The target was a regulatory protein from Streptomyces, and the sequence shown may be one domain of it.

Target sequence: MTTQFDVATGSGLPIDPGERRLHAAREAFEALCEIRRLMNTDAADPLATPALWERCQAVRAVALTLEANGLAPSALDSQGVRVATGYCVEDVPDRGGVVRVRWVGPSGSGVRFDQQRALQQCEQVLTGCGWTALLYRGPRRQWYLEVEALSL

Starting binder, a minibinder of 85 residues: MSLEELIKELKEAIDKEDPEEIKKVLEKLEKYFKKKDKAIAKIVKEFKKKVAKTGDDKATISIIKKFVKILLKILKIIKKIFKKN

The structures and the binding outcomes below were all computed, and no laboratory measurement of affinity supports them.

The first candidate carried two edits, Ile43Leu and Lys83Gln. With them, the binder was predicted to grip the target far worse than the starting design, which stayed the running best. Ile43, on the binder's third helix, had lain against the target's Met39, Leu52 and Trp53; Leu43 kept only Met39. Lys83, in the C-terminal loop, had paired its positive charge with the target's Asp6, while its backbone hydrogen-bonded to Phe5 and Arg60. Gln83 kept none of this and made only a marginal contact with Gln4. The reduced hydrophobic contact at position 43 may have contributed, but the two edits were not separated.

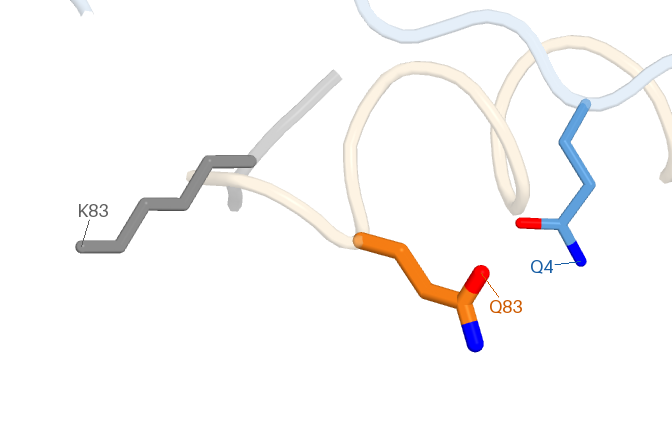
Close-up of Lys83Gln, with the old side chain gray, the new one orange and the target's Gln4 blue; the old binder is laid onto the new pose. These views use one predicted model apiece and draw its polar contacts as dashes; the text goes by what most predictions agree on, which may be fewer bonds.

The next candidate combined Glu4Asp and Ile81Val. With both in place, binding to the target rose, per the model, and this version became the running best. Residue 4, on the first helix, had no steady contact with the target before or after. Residue 81, near the end of the fourth helix, kept its backbone-to-backbone hydrogen bond with the target's Phe5 and its contact with Ala28 and Ala31, but no longer touched Glu27. Val is slightly smaller than Ile, which may suit a surface lined by small alanines. Because the edits came together, the gain cannot be assigned to Val81 alone.

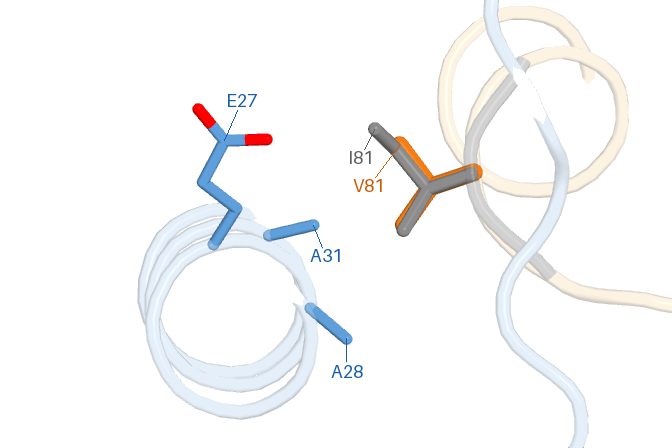
Close-up of Ile81Val, with the target's Glu27, Ala28 and Ala31.

Position 81 was changed again in a candidate that paired Glu27Lys with Val81Leu. Adding these edits was predicted to make binding much weaker, so Val81 and Glu27 were retained. Residue 27, on the second helix, had no steady target contact in either form. Leu81 preserved the backbone bond to Phe5 and the contact with Ala28 and Ala31, and it also reached Trp53. Meanwhile, on the third helix, Ala39 lost Trp53, and Lys42 and Ile43 lost Leu52. Leu is larger than Val and may have been too bulky here, although the charge reversal at position 27 was tested at the same time.

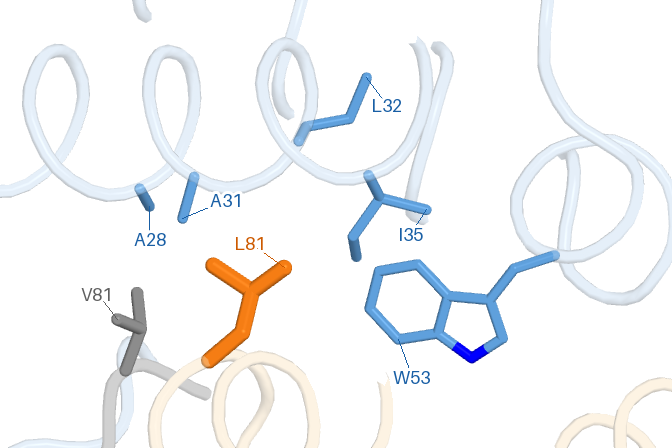
Close-up of Val81Leu, with the target's Ala28, Ala31, Leu32, Ile35 and Trp53.

Another candidate changed two neighboring positions on the fourth helix, Lys79Tyr and Val81Thr. The modelled consequence for complex formation with the target was a large loss, and neither edit was carried forward. In the running best, the backbone of Lys79 hydrogen-bonded to the target's Gln4, while Val81 lay against Ala28 and Ala31 and shared its backbone bond with Phe5. The placement of the edited binder was too uncertain for its new contacts to be read. Thr is more polar than Val, which may have suited the alanine surface less well, but the effect of Tyr79 could not be separated from it.

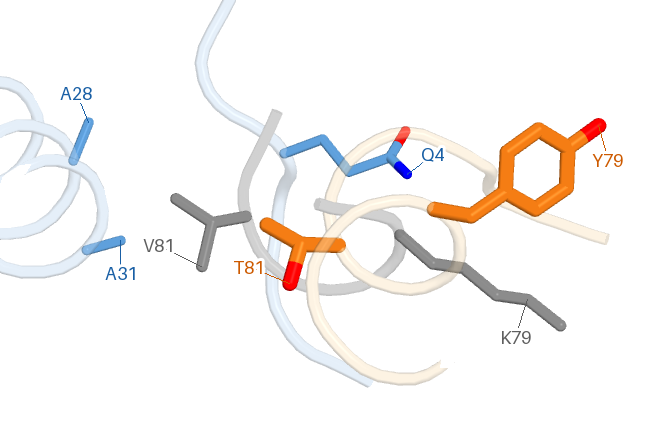
Close-up of Val81Thr and Lys79Tyr, with the target's Gln4, Ala28 and Ala31; the variant is laid onto the earlier design's pose.

Ala52Lys and Lys83Gly were then tried together. Their likely effect was that binding became neither stronger nor weaker, and the running best was left unchanged. Residue 52, on the third helix, touched nothing steadily on the target in either form. Gly83 has no side chain with which to replace the salt bridge to Asp6; it also lost the backbone bonds to Phe5 and Arg60, leaving a marginal contact with Gln4. Ala39, Lys42 and Ile43 lost the same contacts as in the Leu81 candidate, yet here the prediction held level. Those losses alone therefore do not account for the earlier setback.

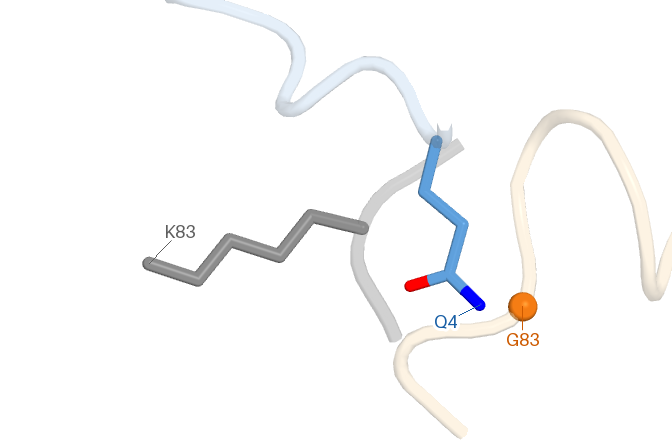
Close-up of Lys83Gly, with the target's Gln4; the old binder is laid onto the new pose.

A single edit on the third helix followed, Glu46Phe. Per the model, it probably enhanced recognition of the target, and it was carried forward into a new running best. Glu46 had rested against the target's Leu52; Phe46 covered both Leu52 and Met39. On the fourth helix, Lys73 gained a salt bridge with the target's Glu34, and Ile74 gained contact with Ile35. Some contacts with Trp53 and Leu52 were lost from Ala39, Lys42 and Ile43. The likely reason for the net gain is that an apolar aromatic ring suits Met39 and Leu52 better than a charged carboxylate does.

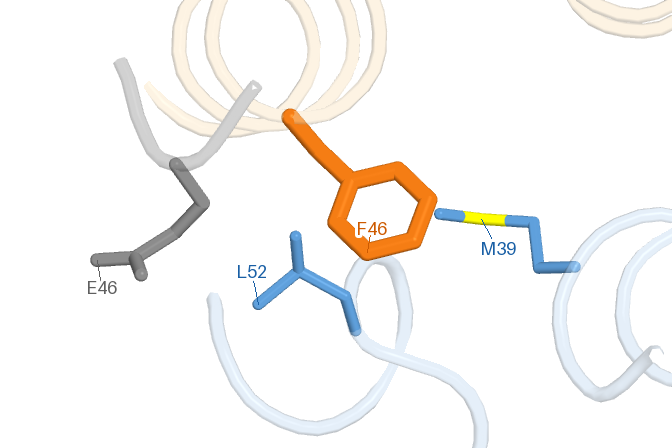
Close-up of Glu46Phe, with the target's Met39 and Leu52.

The following candidate joined Ile43Phe to Lys73Glu. With these edits, the binder was predicted to grip the target worse, and the running best stood. Phe43 touched more of the target than Ile43 had, adding Leu52 and Cys56 to Met39 and Trp53. Glu73 still lay against Leu38 but could no longer form a salt bridge with Glu34. Elsewhere, Asp37 paired with Arg60 and Ile40 reached Trp53, while Phe46 lost Met39, Ile74 lost Leu38 and Ile78 lost Ile35. Placing a negative charge near the target's acidic Glu34 was probably unfavorable, although Phe43 may have shared in the loss.

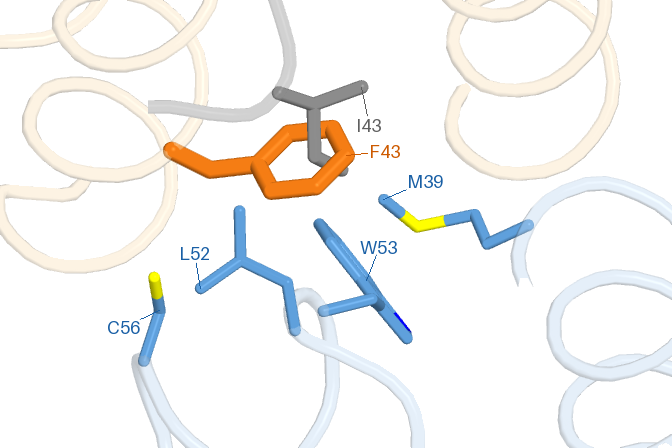
Close-up of Ile43Phe, with the target's Met39, Leu52, Trp53 and Cys56.

Ile78Phe was tried alone on the fourth helix. Binding to the target dropped sharply, per the model, and Ile78 was kept. In the running best, this side chain lay between the target's Ile35 and Trp53. With Phe78, the modelled placement was not dependable enough to assign contacts. The larger ring may not have fitted the space that Ile78 occupied. Since nothing else was altered, the predicted loss belongs to this edit.

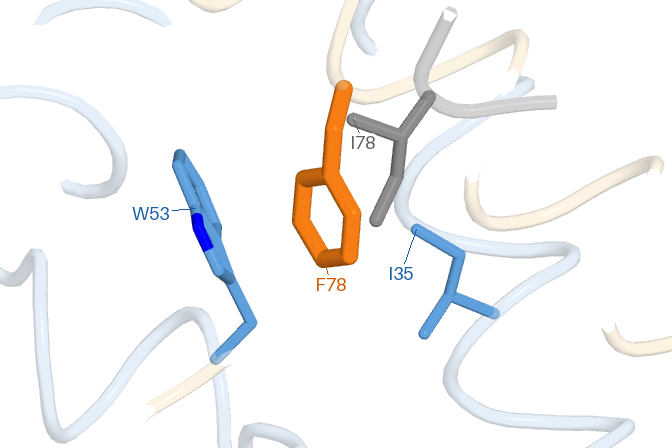
Close-up of Ile78Phe, with the target's Ile35 and Trp53.

Phe47Thr and Lys83Glu made up the next candidate. Adding them to the binder was predicted to make binding much weaker, and both were dropped. Phe47, on the third helix, had only a slight contact with the target's Met39, and Thr47 had no steady one. At position 83, the salt bridge to Asp6 and the backbone bonds to Phe5 and Arg60 disappeared, and a backbone bond to Gln4 took their place. The backbone of Phe82 picked up a bond to Arg60, but Phe46 lost Met39, Lys73 lost its salt bridge and Ile74 lost Ile35. Loss of the large aromatic side chain at position 47 may have mattered, but the pair left this open.

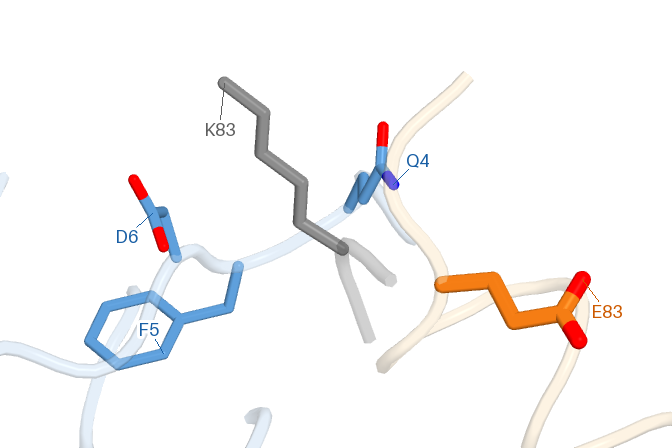
Close-up of Lys83Glu, with the target's Gln4, Phe5 and Asp6.

Phe47Ala then tested position 47 by itself. Its modelled consequence for complex formation with the target was again a large loss, and Phe47 remained. The direct change was small: a slight contact with Met39 gave way to no steady contact. The wider change was greater, because the neighboring Phe46 lost both Met39 and Leu52, and Lys73 lost its salt bridge with Glu34; Ala39 gained Trp53. The bulk of Phe47 may have helped keep Phe46 in place, an inference consistent with the large cost of an edit that removed so little direct contact.

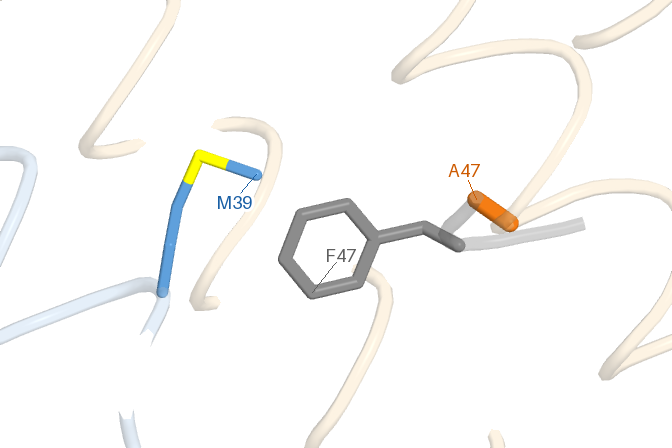
Close-up of Phe47Ala, with the target's Met39.

A further candidate contained Ile70Val and Lys83Phe. The likely effect of the pair was that binding became weaker, so the running best was unchanged. Val70, on the fourth helix, kept the contact with the target's Leu38 that Ile70 had made. Phe83 lost the salt bridge with Asp6 and the backbone bonds to Phe5 and Arg60, though its backbone bonded to Gln4. Ile43 gained Leu52, and Lys73 lost Glu34. The contacts do not settle the cause: Gly83 had also given up the positive charge, in a candidate predicted to bind about as well as its parent.

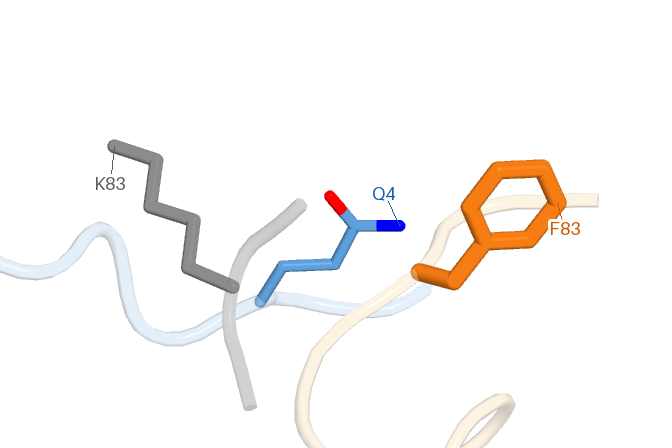
Close-up of Lys83Phe, with the target's Gln4; the old binder is laid onto the new pose.

Lys42Gly and Ile77Met were introduced together, on the third and fourth helices. Per the model, they probably impaired recognition of the target severely, and neither was carried forward. Lys42 had lain against the target's Cys56, and Ile77 against Ala31, Glu34 and Ile35. The new placement was too uncertain to show what replaced those contacts. Met is longer than Ile and may have fitted poorly at position 77, but the loss of the Lys42 side chain is an equally open explanation.

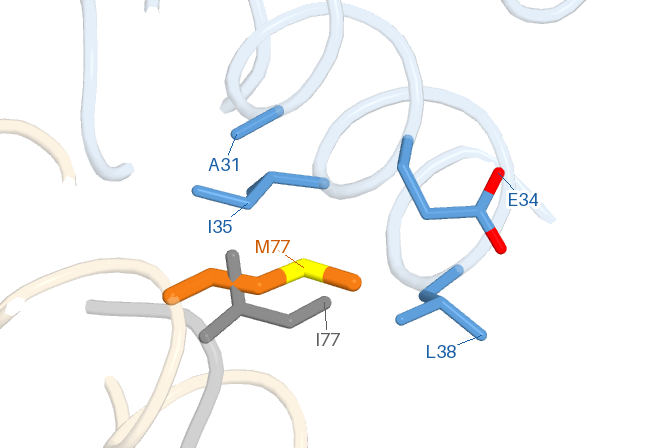
Close-up of Ile77Met, with the target's Ala31, Glu34, Ile35 and Leu38.

The next pair was Ile43Val and Ile70Arg. With both edits, the binder was predicted to grip the target better, and it became the new running best. Val43 kept the contact with Met39 and Trp53. Arg70 held on to Leu38 and added Thr41, including a hydrogen bond to it. Nearby on the third helix, Phe47 now rested firmly against Met39 and Lys50 formed a salt bridge with Asp42, while Lys73 lost its bridge to Glu34. The polar, charged Arg probably suited the edge near Thr41, although the contribution of Val43 was not isolated.

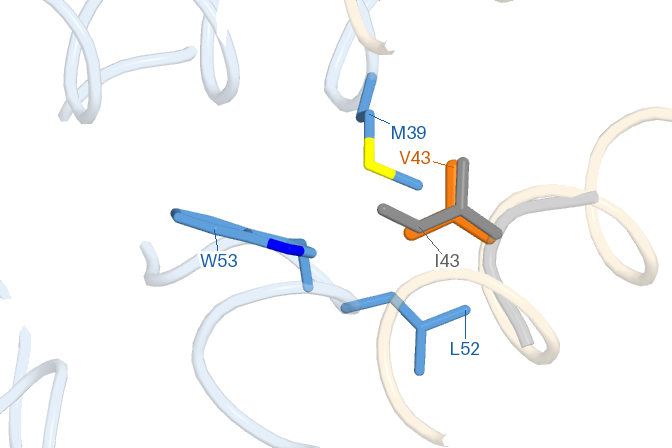
Close-up of Ile43Val, with the target's Met39, Leu52 and Trp53.

Met1Pro altered the binder's first residue. Binding to the target held steady, per the model, and the running best kept Met1. Neither Met1 nor Pro1 had a steady contact with the target, which fits the flat prediction. The only recorded change was at the other end of the chain, where Asn85 lost its contact with Arg60.

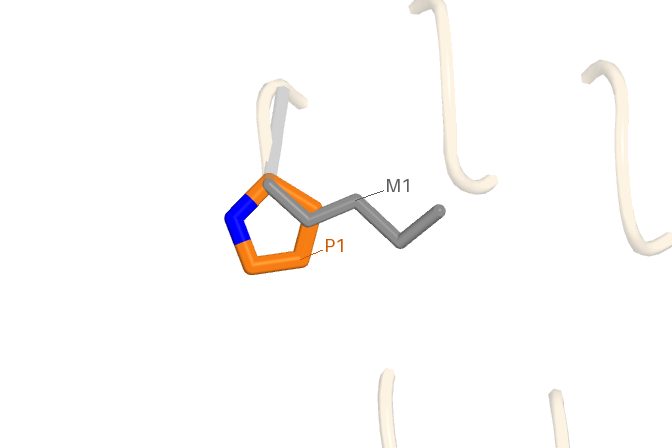
Close-up of Met1Pro, with no target residue close enough to be drawn.

Position 78 was revisited with Ile78Leu as the sole edit. Adding it was predicted to make binding weaker, and Ile78 stayed. Leu78 touched the same target residues as Ile78, Ile35 and Trp53, so the contacts do not explain the decline. The two side chains are equal in size but branch differently, and that difference in shape may have been enough.

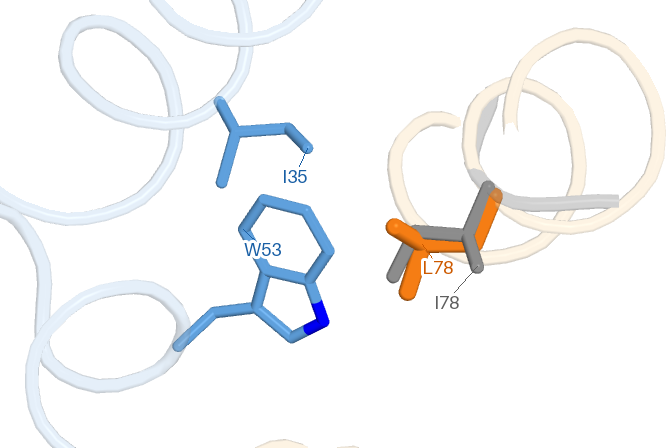
Close-up of Ile78Leu, with the target's Ile35 and Trp53.

Phe47Ile and Phe82Lys replaced two aromatic residues at once. The modelled consequence for complex formation with the target was a large loss, and both were rejected. Phe47 had rested against Met39, and Phe82, in the C-terminal loop, against Ala28, Ala31, Trp53 and Leu64. The predicted placement was too doubtful for new contacts to be described. A charged Lys probably suited that largely apolar surface poorly, but losing Phe47 may have been as important.

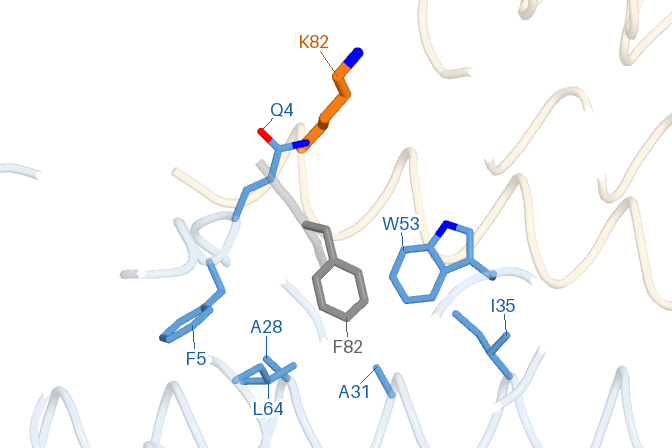
Close-up of Phe82Lys, with the target's Gln4, Phe5, Ala28, Ala31, Ile35, Trp53 and Leu64; the variant is laid onto the earlier design's pose.

Lys42Ala and Lys83Gly were also combined. The likely effect was that binding became neither stronger nor weaker, so the running best did not change. Ala42 exchanged contact with Cys56 for contact with Leu52. Gly83 again lost the salt bridge to Asp6 and the backbone bonds to Phe5 and Arg60, keeping a marginal contact with Gln4. Phe82 lost Ala31 and Asn85 lost Arg60, while Lys73 regained its salt bridge with Glu34. That regained charge pairing may have offset part of the loss.

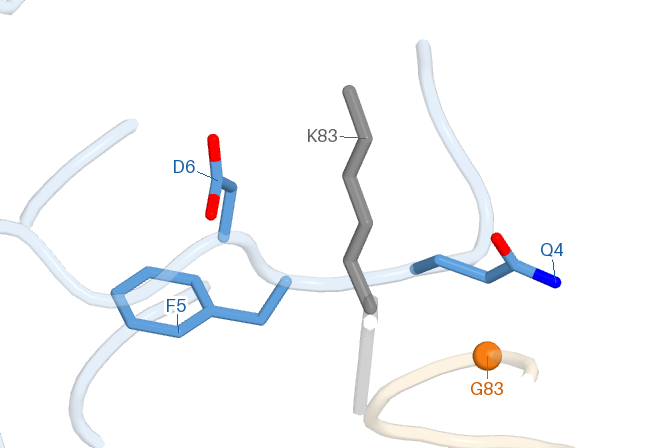
Close-up of Lys83Gly, with the target's Gln4, Phe5 and Asp6.

The overall best was therefore the version carrying Glu4Asp, Ile43Val, Glu46Phe, Ile70Arg and Ile81Val, predicted to bind far better than the starting design, with a confidently modelled interface.

Best design: MSLDELIKELKEAIDKEDPEEIKKVLEKLEKYFKKKDKAIAKVVKFFKKKVAKTGDDKATISIIKKFVKRLLKILKIIKKVFKKN

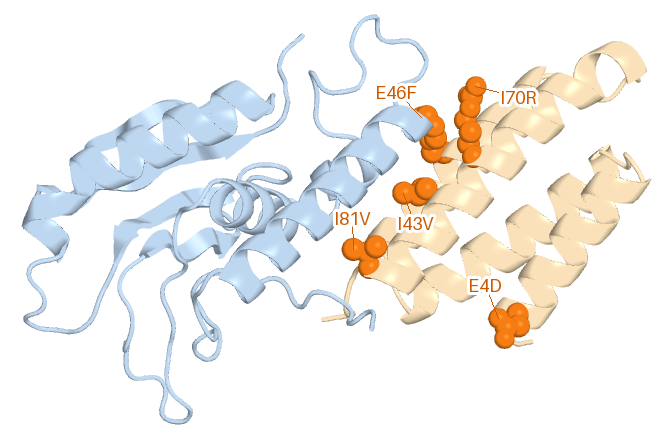
The whole final complex, with the target pale blue, the binder pale orange and the side chains that differ from the start shown as orange spheres.

The predictions favored a binder that covered the target's apolar surface with well-fitted side chains and placed polar groups at its edges. The clearest evidence came from edits made alone. Position 46 favored Phe over Glu against Met39 and Leu52. Position 47 needed Phe rather than Ala, and the pairs containing Thr47 or Ile47 also did badly. Position 78 favored Ile over both Phe and Leu beside Ile35 and Trp53, so neither added bulk nor equal size with a different shape was a safe substitute.

Other preferences were less certain because edits came in pairs. Val was the best-supported choice at position 81 near Ala28 and Ala31, where the candidates with Leu or Thr did much worse. Val or Ile appeared suitable at position 43; those with Leu or Phe fared worse. Ile77 and Phe82 were also best retained, though neither was tested alone. Arg70 was a promising partner for Thr41, and a positive charge at position 73 looked safer than a negative one near Glu34.

Lys83 formed an attractive salt bridge with Asp6, yet both candidates with Gly83 were predicted to bind about as well as their parents, so that contact did not appear essential. The predictions thus advised against judging an edit by its direct contacts alone, and against putting charge or poorly fitting bulk into the apolar core of this interface.